Side-chain replacements in a minibinder against a LysR family regulator

The site on this target, a LysR family transcriptional regulator from Gammaproteobacteria, mixes greasy side chains with small hydroxyl groups, charges of both signs and exposed backbone. A binder must cover the nonpolar surface while supplying partners for the polar groups it takes away from water.

Target sequence: MDIDALRSFLAFVETGSFTRAAKQINRTQSAFSAQMLKLEDELHVSLFEKEGRNLVLSEAGMSLRAHEEQLVSLHNQAVKQVKLYENKRHLRLGSPEDYND

Starting binder, 79 residues: MSDDEERSEDKRAIRRIMKALDRFMSSGGDPEDAERFRKRYRELRKRTKSKRVKRAAIYFEYMIDEVLAEIAERRRRRS

Predicted complex (target, then binder):
């Protein structure tokens, strides 16, 4: 699965538009569409549905969005947890900064 | 028809659709071209047995509508 295709998918999630998503990631509309077709082919699902004249996320598309949002959240939480060890090292040694608190 | 031959035909069809989209975008979204392309790719969508080609046609039809809406909005802002 191509990471560039996932970034393109998220650009659609953020913008609600193939045209604006393509512009956001500096791709032509045809390149963006080709990436979405490839992603759908690799996953064997449709990520988008027609709703009247609009294009919306399918159930699979909503699931992919949710999983990608969870990945970002988990990444941010992991970074926060790792950074706590920087502060705990200072507390272990009783540094002057810790004394002021 | 073998799966490899089907994939090759689908790839060629999708390339043609994508080239037409690029030409339409380069022309600034001429409404007469938009109408011709929409009709052509709607008919392809109905005829084709390929889900991939069908989806590509749907995306082109959708993006034509987006471009035309964008152009109409720009004209309102200038008037």
């Amino acid at each position: 699965m191509d990471i560039d295709a996932l970034r393109s998918f998220l650009a659609f999630v953020e913008t609600g538009s193939f045209t604006r998503a393509a512009k956001q990631i500096n791709r032509t509309q045809s390149a963006f569409s080709a990436q979405m077709l490839k992603l759908e082919d690799e996953l064997h699902v449709s990520l988008f549905e027609k709703e009247g004249r609009n294009l919306v996320l399918s159930e699979a598309g909503m699931s992919l969005r949710a999983h990608e949002e969870q990945l970002v959240s988990l990444h941010n939480q992991a970074v926060k947890q790792v950074k706590l060890y920087e502060n705990k090292r200072h507390l272990r040694l009783g540094s002057p900064e810790d004394y002021n608190d | 028809m073998s799966d490899d031959e089907e994939r090759s035909e689908d790839k060629r069809a999708i390339r043609r659709i994508m080239k037409a989209l690029d030409r339409f975008m380069s022309s600034g979204g001429d409404p007469e071209d938009a109408e011709r392309f929409r009709k052509r790719y709607r008919e392809l969508r109905k005829r084709t047995k390929s889900k991939r080609v069908k989806r590509a046609a749907i995306y082109f039809e959708y993006m034509i509508d987006e471009v035309l809406a964008e152009i109409a909005e720009r004209r309102r802002r200038r008037s």

All structures and outcomes here are computed, and none is a laboratory measurement.

The binder starts with two helices against the target. On helix 1, Met18, Leu21 and Met25 lie along target Gln29, Ser30 and Ser33, and Asp22 hydrogen-bonds to target Ser30. On helix 3, Tyr59, Tyr62 and Met63 gather around target Phe18, Arg55 pairs with target Glu40, and Glu66 hydrogen-bonds to target Ser17 and Thr19. Each design makes one replacement in the best design so far and is compared with it.

The predicted result for Y62K is a loss of binding. Binder Tyr62, on helix 3, rests against target Phe18, Asn54 and Leu55, whereas lysine reaches only Phe18 and Leu55. A flexible, charged chain probably suits these nonpolar neighbors less well than a ring does. Tyrosine stays.

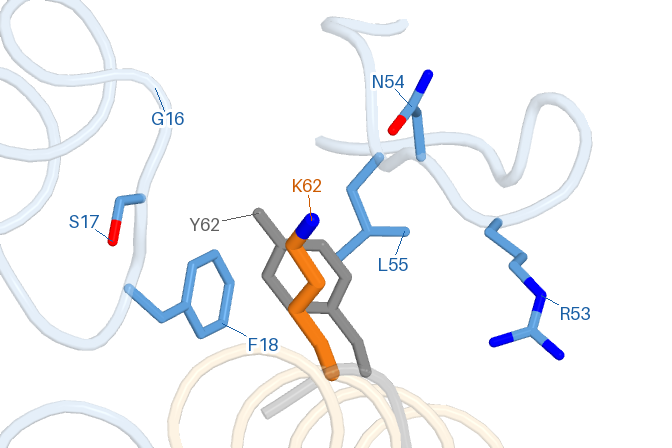
Y62K near target Phe18, Asn54 and Leu55, with the old side chain gray, the new one orange and target residues blue. The close-ups each come from a single predicted structure, whose polar contacts are dashed; a bond that most other predictions lack is treated as absent in the text.

With R52A, predicted affinity holds steady. Binder Arg52, on helix 3, only grazes target Leu37 and Asp41, and alanine keeps the faint contact with Leu37. The long charged chain appears to contribute little, and the replacement is not adopted.

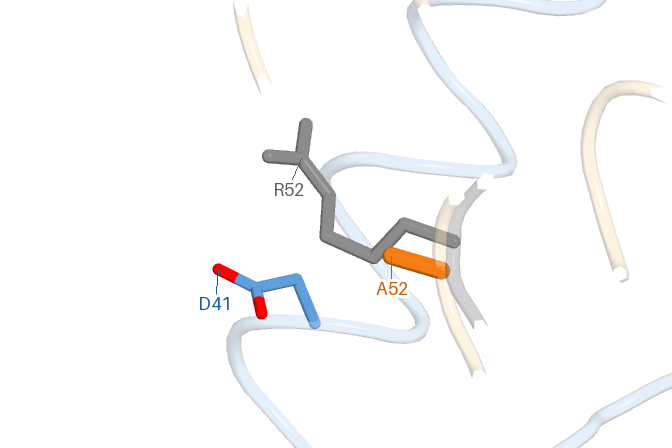
R52A beside target Asp41.

Swapping in I14L gives a design expected to bind about as well as the best so far. Binder Ile14, on helix 1, brushes target Leu37, while leucine makes no lasting contact. Nearby contacts shift, but so marginal a position seems to accept either isomer. Isoleucine remains.

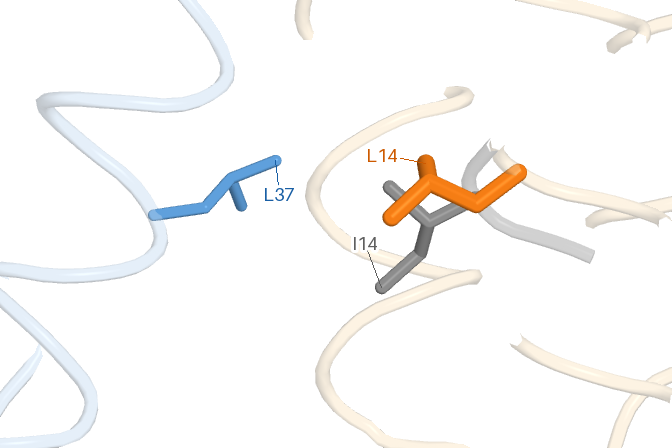
I14L beside target Leu37.

The R38K variant is predicted to bind more tightly than the best design so far. Position 38 is on binder helix 2, where neither arginine nor lysine holds a contact with the target. Elsewhere, binder Arg52 settles against target Asp41, but the contacts do not explain how this conservative change helps. R38K is carried forward.

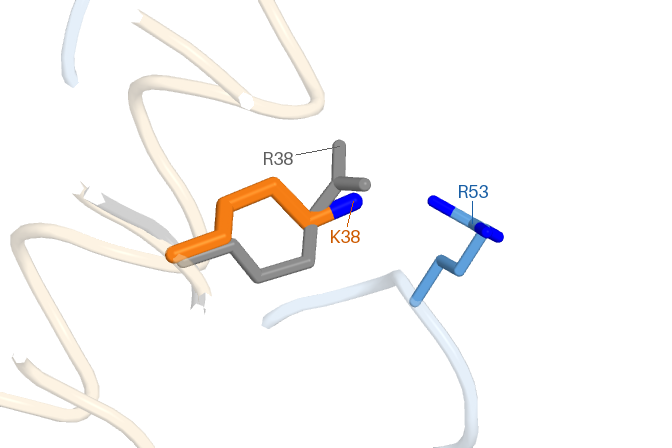
R38K, shown with target Arg53.

If the binder acquires Y62N, the modelled complex becomes more stable. Asparagine gives up the ring's contacts with target Phe18 and Asn54, stays against Leu55 and gains a hydrogen bond to that residue's backbone. Binder Arg55 also bonds to the backbone of target Phe48, and binder Tyr59 gains contact with target Ser33 and Met36, although both pack less against target Glu40. A short amide plausibly fits the edge of the target's strand and lets helix 3 seat better. Y62N is kept.

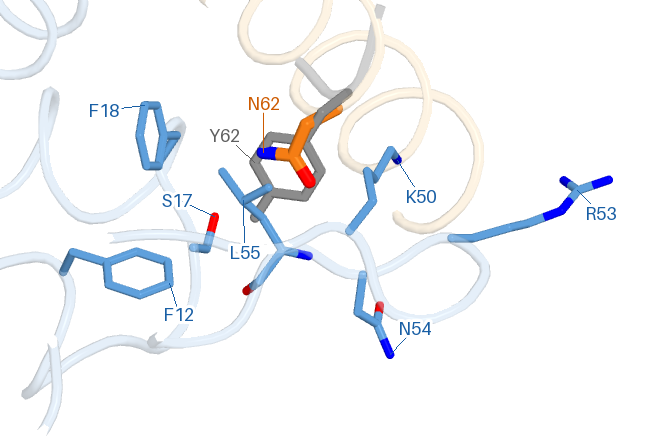
Y62N among target Phe18, Lys50, Asn54 and Leu55.

For R52L, computed binding is essentially unchanged. Binder Arg52 by now forms a salt bridge with target Asp41, and leucine exchanges it for packing against Leu37 and Asp41. Together with the alanine result, this suggests that the charge is dispensable. Arginine is retained.

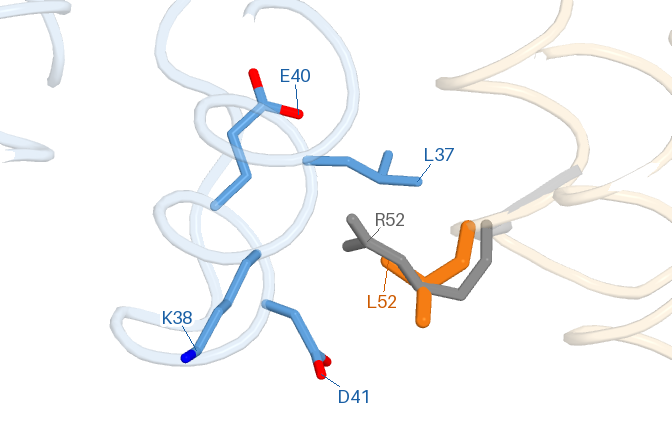
R52L near target Leu37, Glu40 and Asp41.

The prediction for E61A is a large loss of binding. Binder Glu61, on helix 3, makes only glancing contact with target Lys50, and alanine makes none. Binder Arg55 loses its backbone hydrogen bond, and binder Met18 and Tyr59 leave target Ser33. The glutamate may offer longer-range attraction or help position the helix, but its direct contact is too slight to account for the effect. Glutamate stays.

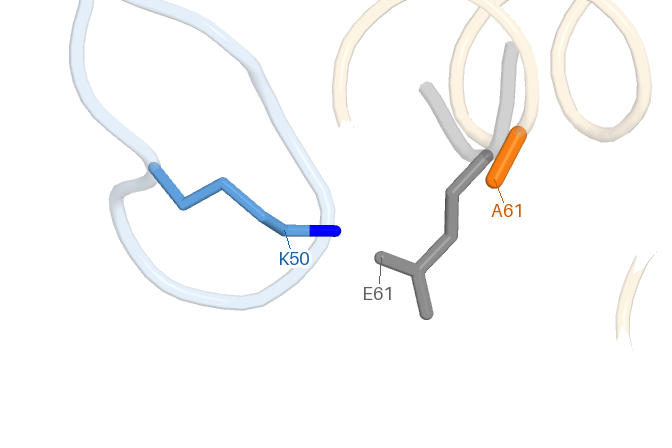
E61A beside target Lys50.

Under D22V, predicted affinity falls sharply. Binder Asp22, on helix 1, hydrogen-bonds to target Ser30, including its backbone. Valine's side chain cannot form such bonds, and the variant has no reliable modelled placement on the target. The carboxylate probably anchors this helix, and it is retained.

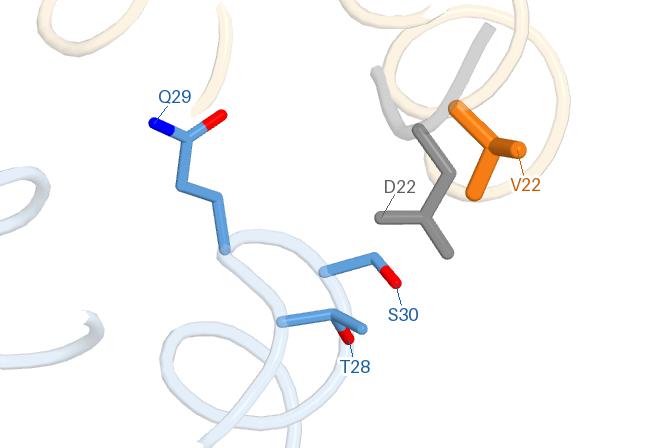
D22V near target Thr28, Gln29 and Ser30.

Introducing I14W yields a much weaker predicted binder. Tryptophan lies against target Ala34 in place of isoleucine's light touch on Leu37. Binder Met18 and Tyr59 lose target Ser33, and Tyr59 also loses target Met36, despite some new contacts along helix 3. Since leucine is tolerated here, the likely problem is bulk that disturbs the seating of both helices. The replacement is discarded.

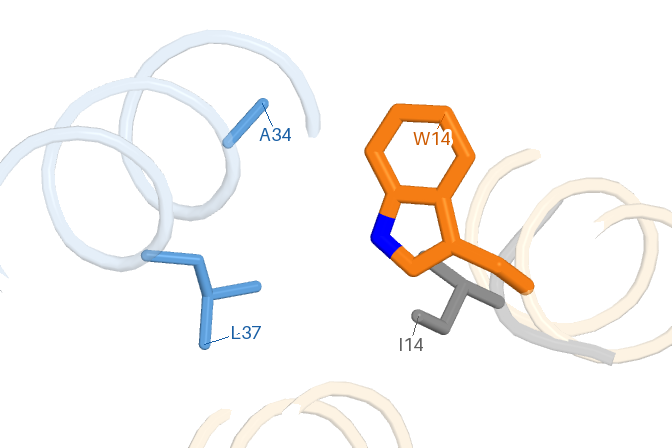
I14W beside target Ala34 and Leu37.

The M63K variant is expected to bind far less tightly than the best design so far. Binder Met63, on helix 3, packs against target Phe18 and Gln29, and with lysine no dependable bound arrangement emerges. The two chains are similar in length, so the probable cost is burying a charge against an aromatic ring. Lysine is not adopted.

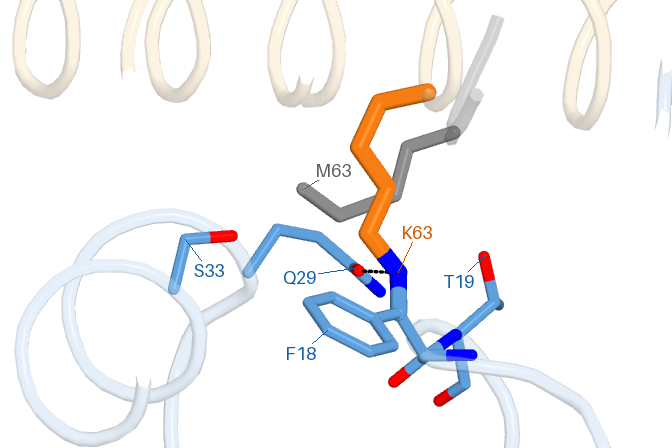
M63K among target Phe18, Thr19, Gln29 and Ser33.

With D65V in place, the modelled complex is about as stable as before. Binder Asp65, on helix 3, forms a salt bridge with target Lys50, whereas valine leans on target Arg53. The ion pair may be worth little in competition with water, or the new packing may offset its loss. Aspartate remains.

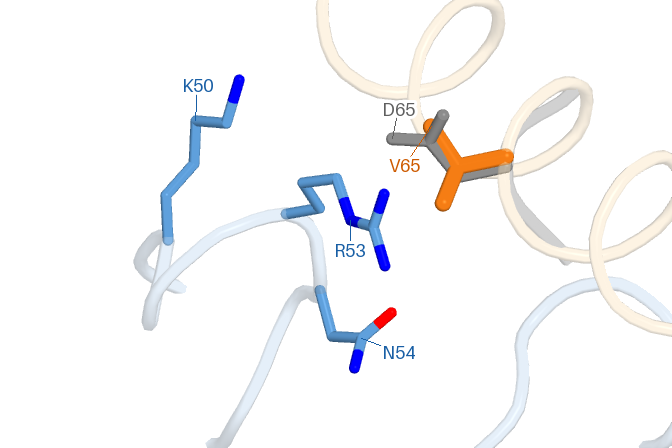
D65V near target Lys50, Arg53 and Asn54.

For N62H, predicted binding deteriorates. Histidine restores ring contacts with target Phe18 and Asn54 and still touches Leu55, but it hydrogen-bonds to the backbone of target Arg53 instead of Leu55. Binder Tyr59 also loses target Ser33. Across the four residues seen at this position, compact size and hydrogen-bond geometry appear to matter more than breadth of contact. Asparagine stays.

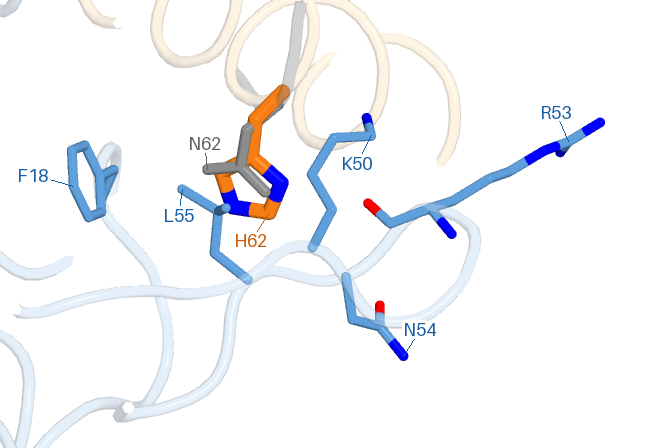
N62H among target Phe18, Arg53, Asn54 and Leu55.

The computed outcome for D22L is a large loss of binding. Like valine, leucine cannot reproduce the hydrogen bonds from binder Asp22 to target Ser30, and no trustworthy placement results. The same outcome from two differently shaped nonpolar residues points to the missing polar group as the cause. Aspartate is again retained.

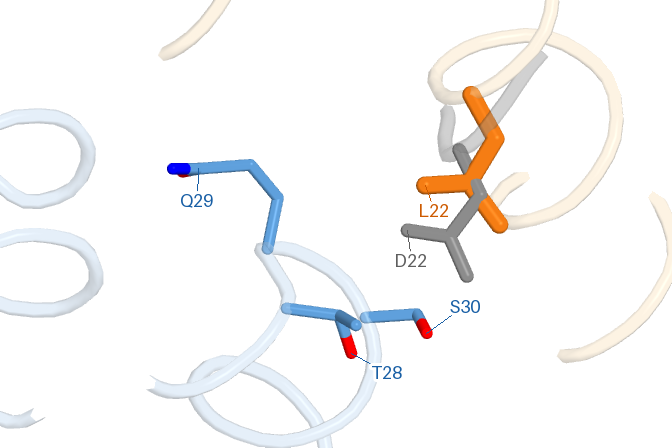
D22L laid onto the earlier design's pose, near target Thr28, Gln29 and Ser30.

Through A56M, predicted affinity rises. Binder Ala56, on helix 3, scarcely reaches target Leu37 at this stage, while methionine packs against both Leu37 and Ser33. Binder Met18 gives up its own contact with that serine. The longer, flexible nonpolar chain probably fills space that alanine leaves open against the target helix. A56M is carried forward.

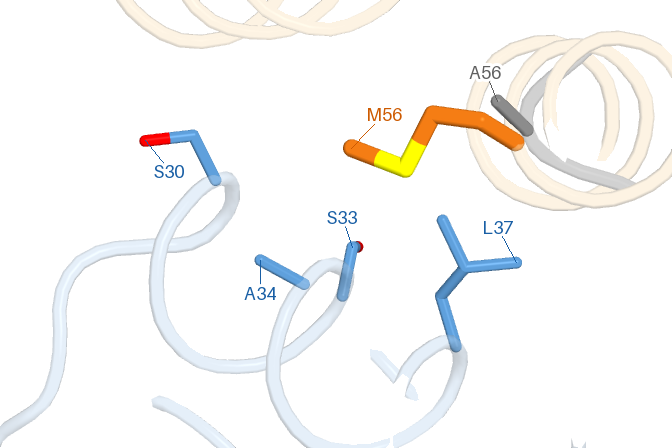
A56M near target Ser30, Ser33, Ala34 and Leu37.

Swapping in M63I produces a stronger predicted binder. Isoleucine keeps methionine's contacts with target Phe18 and Gln29 and drops one with Thr19, so added contact does not explain the gain. A branched, less flexible chain may fit at a smaller cost in lost motion while staying nonpolar, unlike lysine. M63I is kept.

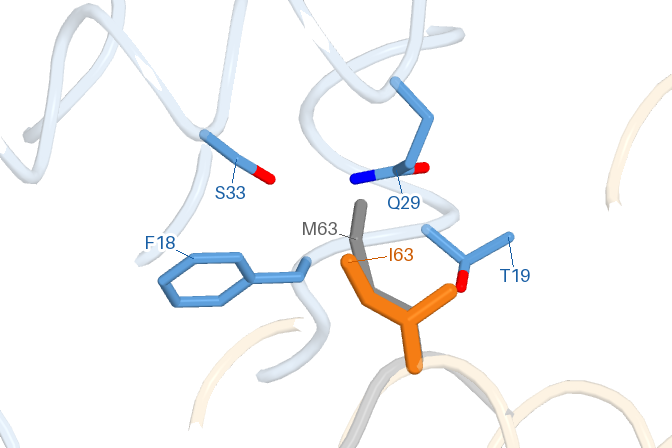
M63I among target Phe18, Thr19, Gln29 and Ser33.

The I58W variant is predicted to bind about as tightly as the best design so far. Binder Ile58, on helix 3, touches target Lys50, and tryptophan spreads further, over Phe48, Glu49 and Leu55. However, binder Asn62 moves its hydrogen bond from the backbone of target Leu55 to Lys50, and binder Ile14 and Arg52 leave target Leu37. These gains and losses may cancel. Isoleucine remains.

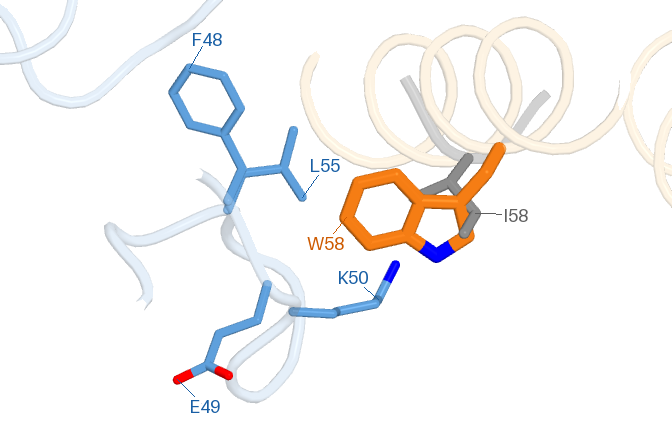
I58W against target Phe48, Glu49, Lys50 and Leu55.

The best design overall carries R38K+A56M+Y62N+M63I. It is predicted to bind far better than the starting design, and its interface is modelled with confidence.

Final binder: MSDDEERSEDKRAIRRIMKALDRFMSSGGDPEDAERFKKRYRELRKRTKSKRVKRMAIYFENIIDEVLAEIAERRRRRS

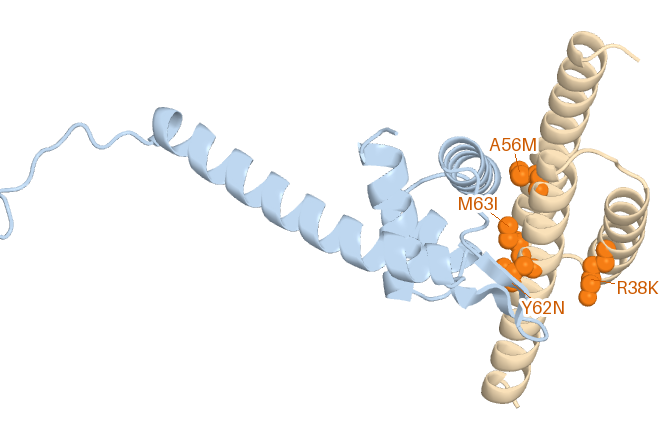
The final complex, with the target pale blue, the binder pale orange and the side chains that differ from the start as orange spheres.

Against this target, the predictions favor a nonpolar center held in place by well-positioned hydrogen bonds. The center uses an uncharged, branched residue at binder position 63 against target Phe18, and a long nonpolar one at 56 against target Ser33 and Leu37. Around it, the predictions favor aspartate at 22 for target Ser30 and a compact amide at 62 for the backbone of target Leu55. They also favor Glu61 and Lys38 in the binder, for reasons the contacts leave unclear.

Binder Tyr59 spans target Phe18, Met36, Leu37 and Phe48 and bonds to Glu40, binder Arg55 pairs with that same glutamate, and binder Glu66 bonds to target Ser17, Thr19 and the Phe18 backbone. None of these three is varied, so their importance is inferred from the modelled structure alone. Binder positions 52, 58 and 65 accept the replacements tried without predicted benefit. The predictions disfavor nonpolar residues at 22, lysine at 63, lysine or the tested rings at 62, tryptophan at 14 and trimming Glu61 to alanine.